# A nanobody against molybdopterin converting factor subunit 1

The target is molybdopterin converting factor subunit 1 from an unclassified Acidocella, possibly a single domain of it.

Target sequence: MRANAMQVLYFAWLRERIGKSAEELELPPGITTPAGLIAWLRTRGPGYEAAFIEDAKIRCAIDQEFQPLDATLDGAKEIAFFPPMTGG

Starting nanobody, numbered sequentially along the chain: QVQLQESGGGLVQAGGSLRLSCAASGTTFSDYGYGWYRQAPGKQREWVAGISSSGRPVYADFVKGRFTISRDNAKNTVFLQMNSLKPEDTAVYYCNRMSPSGNYYEDPWGKGTQVTVSS

Predicted starting complex, target first:
Amino acid sequence: MRANAMQVLYFAWLRERIGKSAEELELPPGITTPAGLIAWLRTRGPGYEAAFIEDAKIRCAIDQEFQPLDATLDGAKEIAFFPPMTGG
Amino acid sequence: QVQLQESGGGLVQAGGSLRLSCAASGTTFSDYGYGWYRQAPGKQREWVAGISSSGRPVYADFVKGRFTISRDNAKNTVFLQMNSLKPEDTAVYYCNRMSPSGNYYEDPWGKGTQVTVSS
Repeated sequence: MRANAMQVLYFAWLRERIGKSAEELELPPGITTPAGLIAWLRTRGPGYEAAFIEDAKIRCAIDQEFQPLDATLDGAKEIAFFPPMTGG
Repeated sequence: QVQLQESGGGLVQAGGSLRLSCAASGTTFSDYGYGWYRQAPGKQREWVAGISSSGRPVYADFVKGRFTISRDNAKNTVFLQMNSLKPEDTAVYYCNRMSPSGNYYEDPWGKGTQVTVSS
């Protein structure tokens, strides 16, 4: 139904800080990359701000494929955010 | 009743500046983040800038340092200082509370404030 709706998944300490494992979001137009989405999500509440405070510690998968934070979200149905591997 | 009122728009020449205000009433202002959005004729409403409840600003890429979002919790007001304005910044500007879930906005959209930048 919603053309701009996207499923967003949060893992590990991101899930714990945000307080959700998943949500469906209607993104404002103009947010076209994971980095842009992260910037916007920081303003939703304290948990999101804490989870996304350092971009370098965030990895993502778009539609189950690992992608850089500057990849396009156009056409995507799902994005997952998770921390990098320990030691990496 | 909870209301958000935008003001401060106007006609300005390219390179000029404007300061927009968003006054909130009937809400616990300090508990929420707020965003500025804009809509030009024939286009979808797009995000411009956001500010967290702790006062941390974030900006859309097209802003490129030209706009500054701020808040004054004592006055229940969010501001958008717009400098180096370009004709493509012409739009109606709206504010809204950031939703903690679901949609990207919490409240019904207000009337907005018109910004017109002439070349």

All structures and binding effects described here were computed, and however plausible, none was measured.

## Round 1: Y104D

The swap Y104D, in the nanobody's CDR3, reduced predicted binding. Tyr104 had rested against the target's Glu26, Leu27, Pro28 and Trp40, whereas the aspartate variant could not be placed reliably. A small carboxylate was probably a poor substitute for a ring on this largely nonpolar patch, particularly beside an acidic residue. The starting design remained the current lead.

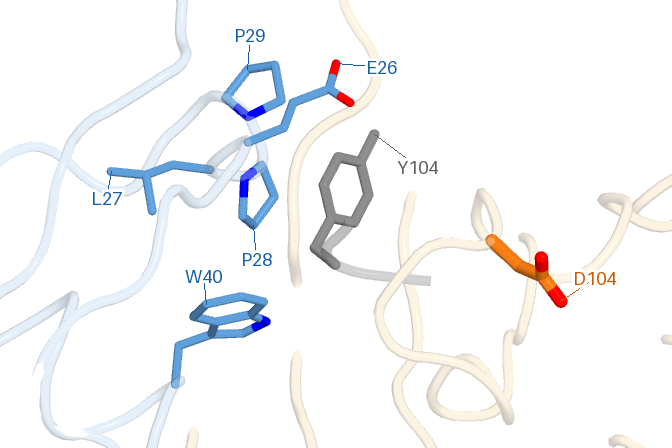
Y104D laid onto the earlier pose near target Glu26, Leu27, Pro28 and Trp40, with the old side chain gray, the new one orange and target residues blue. These views use one predicted model apiece and draw its polar contacts as dashes; only those that persist from model to model count as bonds in the text.

## Round 2: S99E

With S99E, also in CDR3, predicted binding was reduced. Ser99 had hydrogen-bonded through its backbone to the target's Arg44. Glutamate might in principle have paired with that arginine, but no dependable binding mode emerged. The longer, charged side chain may have disturbed the loop shape that presented the backbone, and serine stayed.

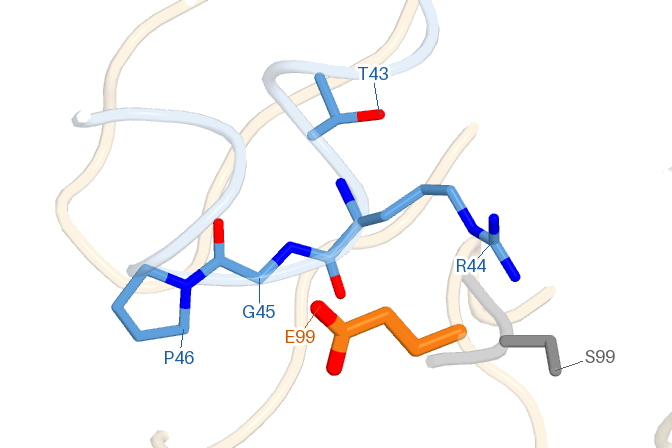
S99E laid onto the earlier pose beside target Thr43, Arg44, Gly45 and Pro46.

## Round 3: G50D and S52D

The paired CDR2 swaps G50D and S52D reduced predicted binding. Gly50 had grazed the target's Thr43, and Ser52 had formed a hydrogen bond with its Glu49. The variant's position on the target was uncertain. Asp52 would have faced a like charge and Asp50 might have been crowded, but the two effects could not be separated. Neither swap was kept.

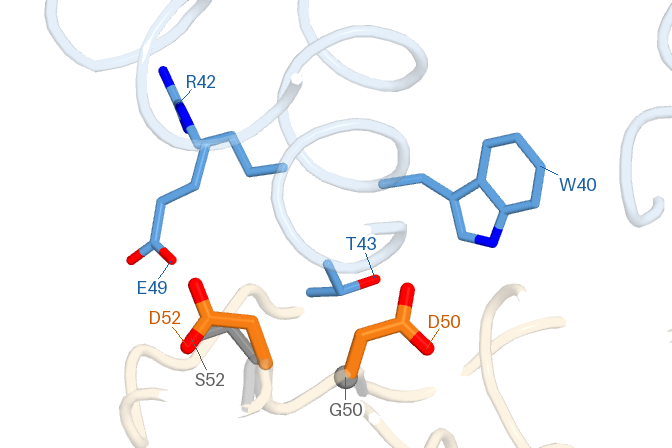
G50D and S52D laid onto the earlier pose near target Trp40, Arg42, Thr43 and Glu49.

## Round 4: S52T and N103K

Combining S52T in CDR2 with N103K in CDR3 improved predicted binding. Thr52 retained the hydrogen bond to the target's Glu49 and added packing against Arg42, Thr43 and Glu49, while the nanobody's Arg56 settled against Arg42. Asn103 had hydrogen-bonded to target Arg2, but Lys103 only brushed Glu26 and Arg44.

Threonine keeps serine's hydroxyl and adds a methyl group, which plausibly suited this helical surface, although the round isolated neither swap. Both entered the current lead.

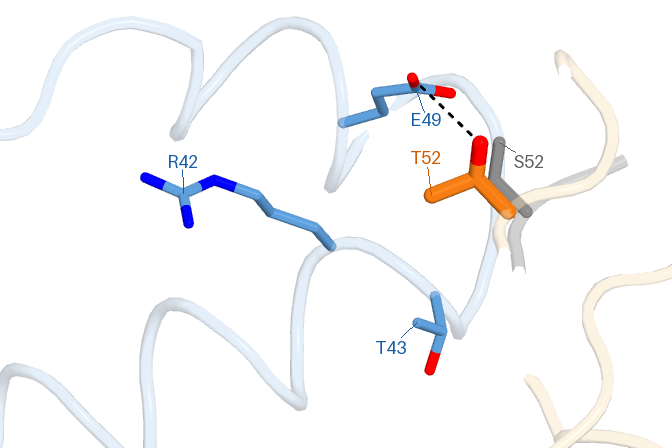
S52T beside target Arg42, Thr43 and Glu49.

## Round 5: E106D

Predicted binding was greatly improved by E106D in CDR3. Neither glutamate nor aspartate made a lasting contact with the target, and the gains appeared at neighboring positions. The nanobody's Pro100 now leaned on target Arg44, the backbone of Gly102 hydrogen-bonded to the same arginine, and Tyr105 gained a hydrogen bond to target Glu26. Shortening the acidic side chain may have let the loop adopt a more complementary shape. Asp106 was carried forward.

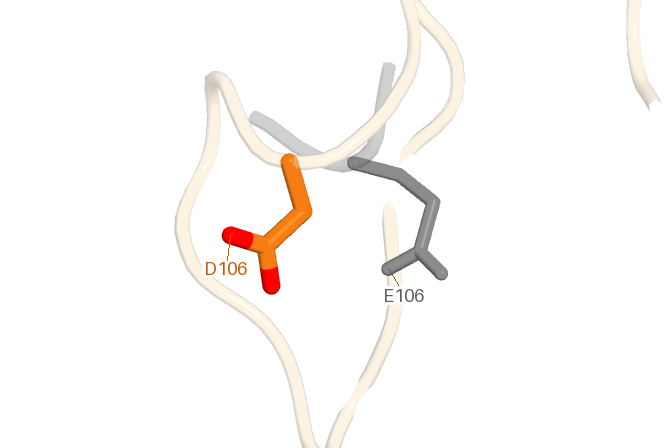
E106D, with no target residue close enough to be drawn.

## Round 6: I51L

After I51L in CDR2, predicted binding was sharply reduced. Both isomers made only glancing contact with the target's Thr43, yet interactions disappeared elsewhere: the backbone hydrogen bond between nanobody Trp47 and target Pro29, the packing of Arg56 against target Arg42, and the hydrogen bond from Tyr105 to target Glu26. Such scattered losses suggested that the β-branched isoleucine supported the nanobody's own structure. It was retained.

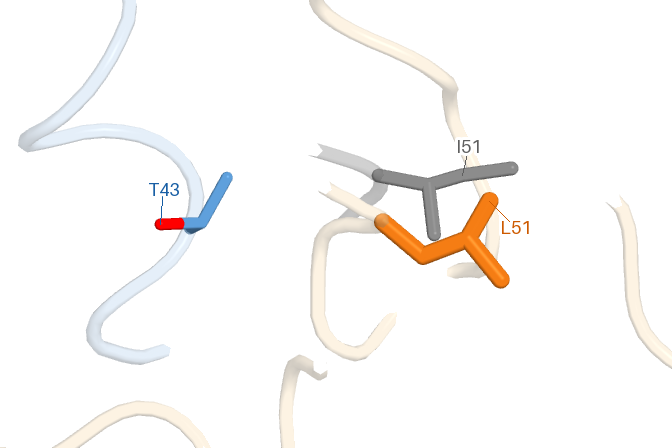
I51L near target Thr43.

## Round 7: Y104L

The CDR3 swap Y104L left predicted binding essentially unchanged. In the current lead, Tyr104 lay against the target's Pro28 and Trp40. Leucine kept the Trp40 contact and exchanged Pro28 for Leu25. The backbones of Pro100 and Gly102 lost their hydrogen bonds to target Arg44, and Tyr105 lost its bond to Glu26.

A nonpolar side chain without a ring thus seemed adequate here, perhaps because the new packing offset those losses. With no clear gain, tyrosine stayed.

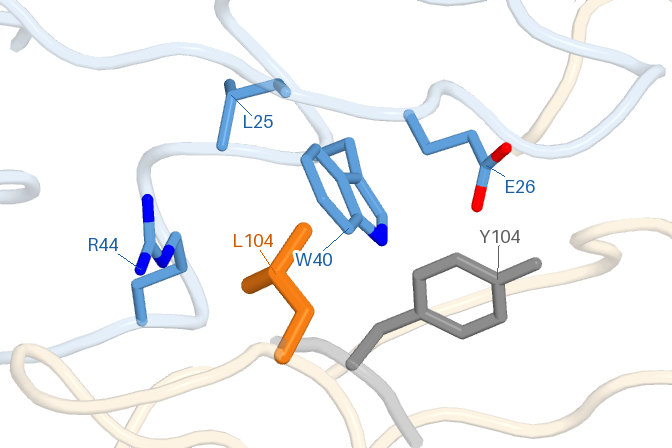
Y104L, with the old nanobody laid onto the new pose, near target Leu25, Glu26, Trp40 and Arg44.

## Round 8: I51P

Introducing I51P greatly reduced predicted binding. Ile51 had only skimmed the target's Thr43, but with proline the model found no convincing arrangement of the complex. Proline lacks a backbone amide hydrogen and restricts the chain, so it may have distorted the entry to CDR2. Like the leucine result, this pointed to a structural role for isoleucine, and the swap was dropped.

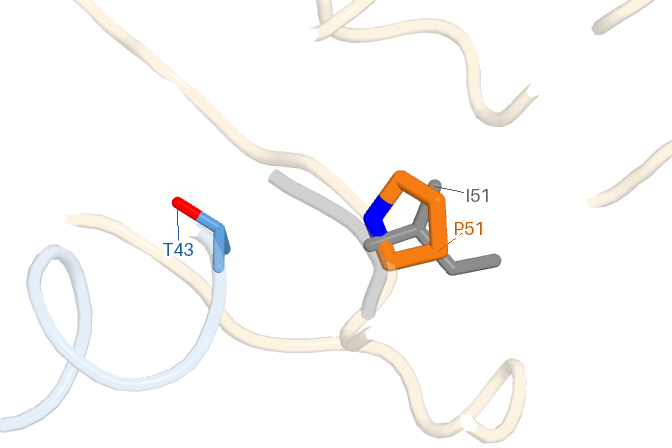
I51P near target Thr43.

## Round 9: V58S

A large reduction in predicted binding followed V58S in CDR2. Valine had sat against Ala39 on the target's helix, and the serine variant had no trustworthy placement. An alanine side chain offers only a methyl group, so a small hydroxyl-bearing residue probably gave up nonpolar contact without finding a polar partner. Val58 remained.

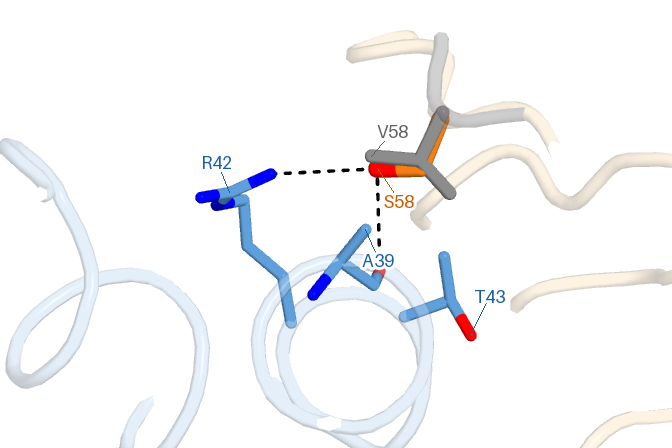
V58S beside target Ala39, Arg42 and Thr43.

## Round 10: Y104D

Made again, this time on the current lead, Y104D greatly reduced predicted binding. Tyrosine had covered the target's Pro28 and Trp40, and with aspartate the binding geometry was once more unresolved. The swaps adopted since the start did not make the acid acceptable. Because leucine had been tolerated, the likely problem was short reach and negative charge on a hydrophobic surface, more than the missing ring. Tyr104 was kept.

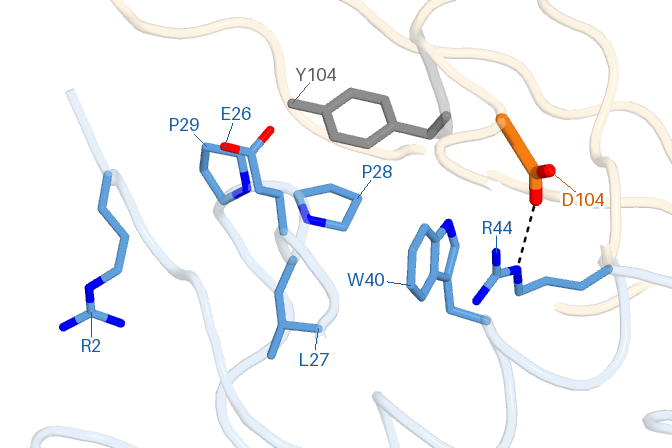
Y104D near target Glu26, Leu27, Pro28, Trp40 and Arg44.

## Round 11: I51G and R56S

Together, the CDR2 swaps I51G and R56S strongly reduced predicted binding. Gly51, like isoleucine, scarcely met the target's Thr43. Arg56 had lain against target Arg42, despite their shared charge, and hydrogen-bonded to the backbone of Ile53. Ser56 bonded to Glu49 instead. The nanobody's Tyr37 also lost a hydrogen bond to target Trp40, and Pro100 lost its packing against Arg44.

Weaker support for CDR2 and the loss of arginine's reach could each have contributed. The current lead was unaltered.

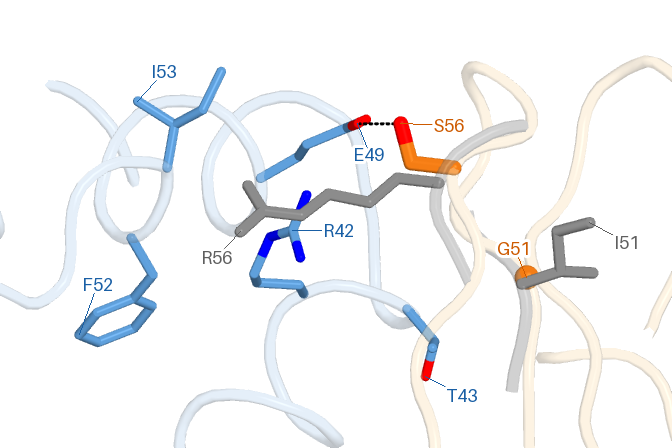
I51G and R56S near target Arg42, Thr43, Glu49, Phe52 and Ile53.

## Round 12: G33Q

The CDR1 swap G33Q brought a steep reduction in predicted binding. Gly33 had been in marginal contact with the target's Thr43, and the glutamine variant could not be positioned with confidence. There may have been no room for a side chain so near the helix, or the loop may have relied on glycine's backbone freedom. Glycine stayed.

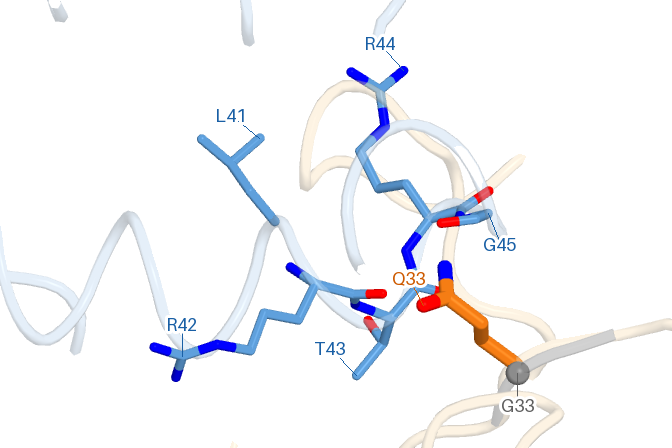
G33Q laid onto the earlier pose near target Leu41, Arg42, Thr43, Arg44 and Gly45.

## Round 13: K103N

Predicted binding improved with K103N, which restored the original CDR3 residue. Lysine had made only slight contact with the target's Glu26, whereas asparagine hydrogen-bonded to that residue's backbone. Pro100 lost its packing against target Arg44, but the short, neutral amide seemed a better match for the target's strand than a long, flexible cation.

This variant became the current lead. The result also suggested that Thr52 had supplied the gain in round 4, although Asp106 had since changed the context.

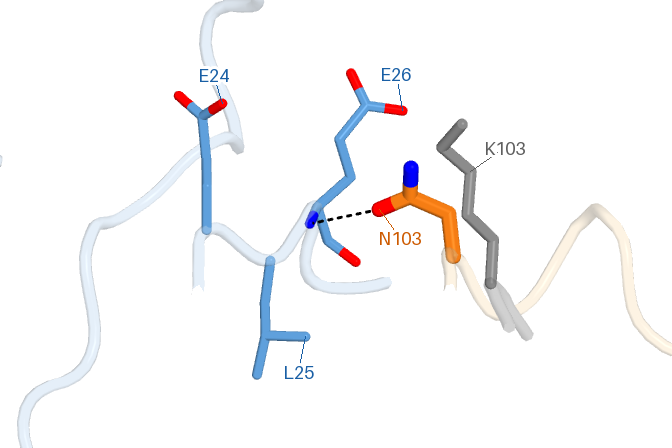
K103N beside target Glu24, Leu25 and Glu26.

## Round 14: N103D and Y104L

Pairing N103D with Y104L in CDR3 reduced predicted binding. Asp103 lost the hydrogen bond to the backbone of target Glu26 and found no stable replacement. Leu104 kept Trp40 but not Pro28, and the Gly102 backbone released target Arg44.

Leucine alone had been neutral in an earlier lead, making aspartate the likelier cause, though not a proven one. It lacks asparagine's side-chain hydrogen-bond donor and would bring negative charge toward an acidic strand. Both swaps were discarded.

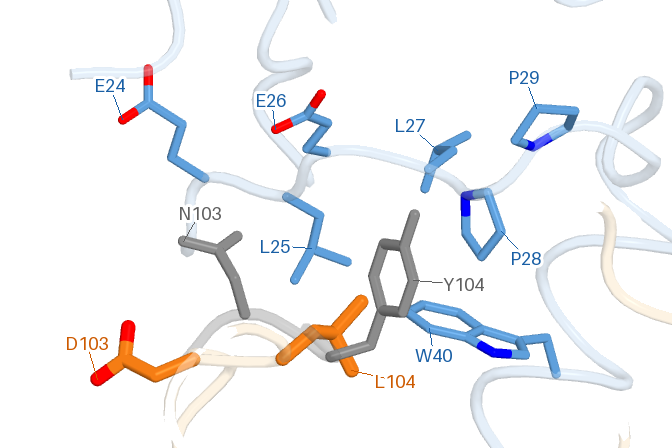
N103D and Y104L near target Glu24, Leu25, Glu26, Pro28 and Trp40.

## Round 15: R56H and G102A

With R56H in CDR2 and G102A in CDR3, predicted binding was reduced. His56 touched the target's Arg42 and Glu49 only lightly, without arginine's packing or its bond to the Ile53 backbone. Ala102 traded glycine's hydrogen bond with Arg44 for a backbone-to-backbone bond with Glu26, while Asn103 lost its own bond to Glu26.

Histidine may have been too short, and alanine may have shifted the loop, but their shares were unknown. Neither was adopted.

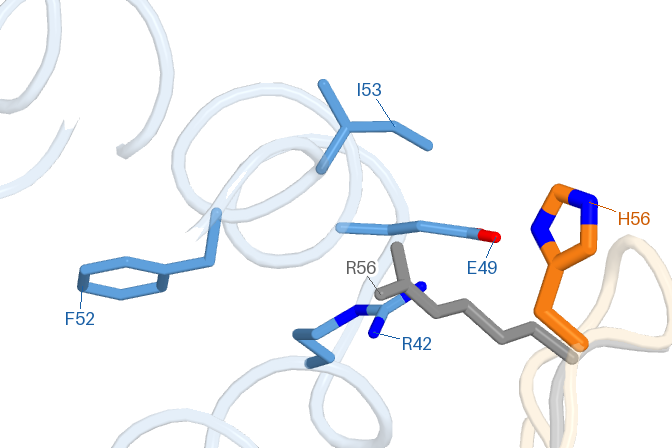
R56H near target Arg42, Glu49, Phe52 and Ile53.

## Round 16: V58L

The CDR2 swap V58L greatly reduced predicted binding. Valine's contact with the target's Ala39 gave way to a complex that could not be modelled reliably. Leucine is also nonpolar, but longer and branched farther from the backbone. Together with the serine result, this implied that the site required valine's compact shape as well as its hydrophobicity. Val58 was retained.

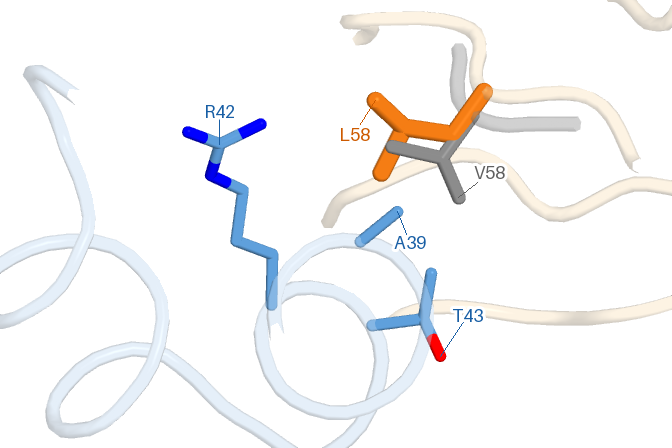
V58L beside target Ala39, Arg42 and Thr43.

## Round 17: T52L and R56Y

Predicted binding was greatly reduced by the CDR2 pair T52L and R56Y. Thr52 had fitted against the target's Arg42, Thr43 and Glu49, hydrogen-bonding to the glutamate, and Arg56 had reached Arg42 and Ile53. The variant yielded no credible binding mode. Leucine could not donate the hydrogen bond, and a rigid tyrosine ring may have fitted poorly in place of arginine, but either could have been responsible. The current lead stood.

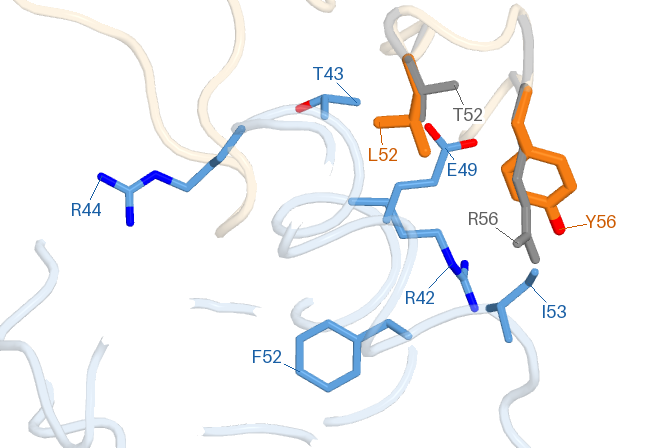
T52L and R56Y laid onto the earlier pose near target Arg42, Thr43, Glu49 and Ile53.

## The final design and what the target favors

The best design was the one from round 13, which differed from the start by S52T and E106D. Its predicted binding was greatly improved, and its interface was modelled with confidence.

Final nanobody: QVQLQESGGGLVQAGGSLRLSCAASGTTFSDYGYGWYRQAPGKQREWVAGITSSGRPVYADFVKGRFTISRDNAKNTVFLQMNSLKPEDTAVYYCNRMSPSGNYYDDPWGKGTQVTVSS

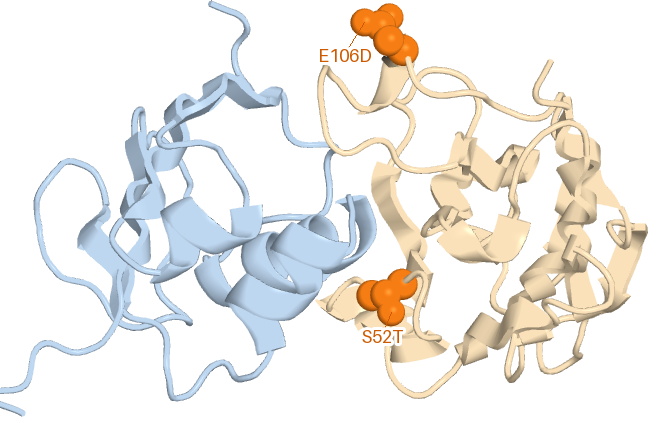
The whole final complex, with the target pale blue, the nanobody pale orange and side chains that differ from the start as orange spheres.

The predictions favored nonpolar cover for the target's Pro28 and Trp40. The nanobody's Trp47 and Tyr104 contacted both, Tyr37 lay against Pro28 and hydrogen-bonded to Trp40, and Met98 spanned Trp40, Thr43 and Arg44. Gln44, Glu46 and Trp47 in the framework met target Pro29. Of these nanobody positions only 104 was varied, and it accepted tyrosine or leucine but not aspartate.

Along the target's helices, the models favored a close fit from CDR2: a compact valine at 58 for Ala39, and the small hydroxyl side chains Thr52 and Ser54 for Glu49. Arg56 appeared useful for its reach to Arg42 and Ile53, though it was never replaced alone. In CDR3, the preferred arrangement offered backbone hydrogen bonds from Ser99 and Gly102 to target Arg44 and from Pro100 to Lys20, with a neutral Asn103 and Tyr105 engaging Glu26.

Residues with little or no target contact also mattered, with the predictions favoring Gly33, Ile51 and Asp106. They argued against adding acidic side chains at the contact surface, placing lysine at 103, or altering the size and branching of the residues at 51 and 58.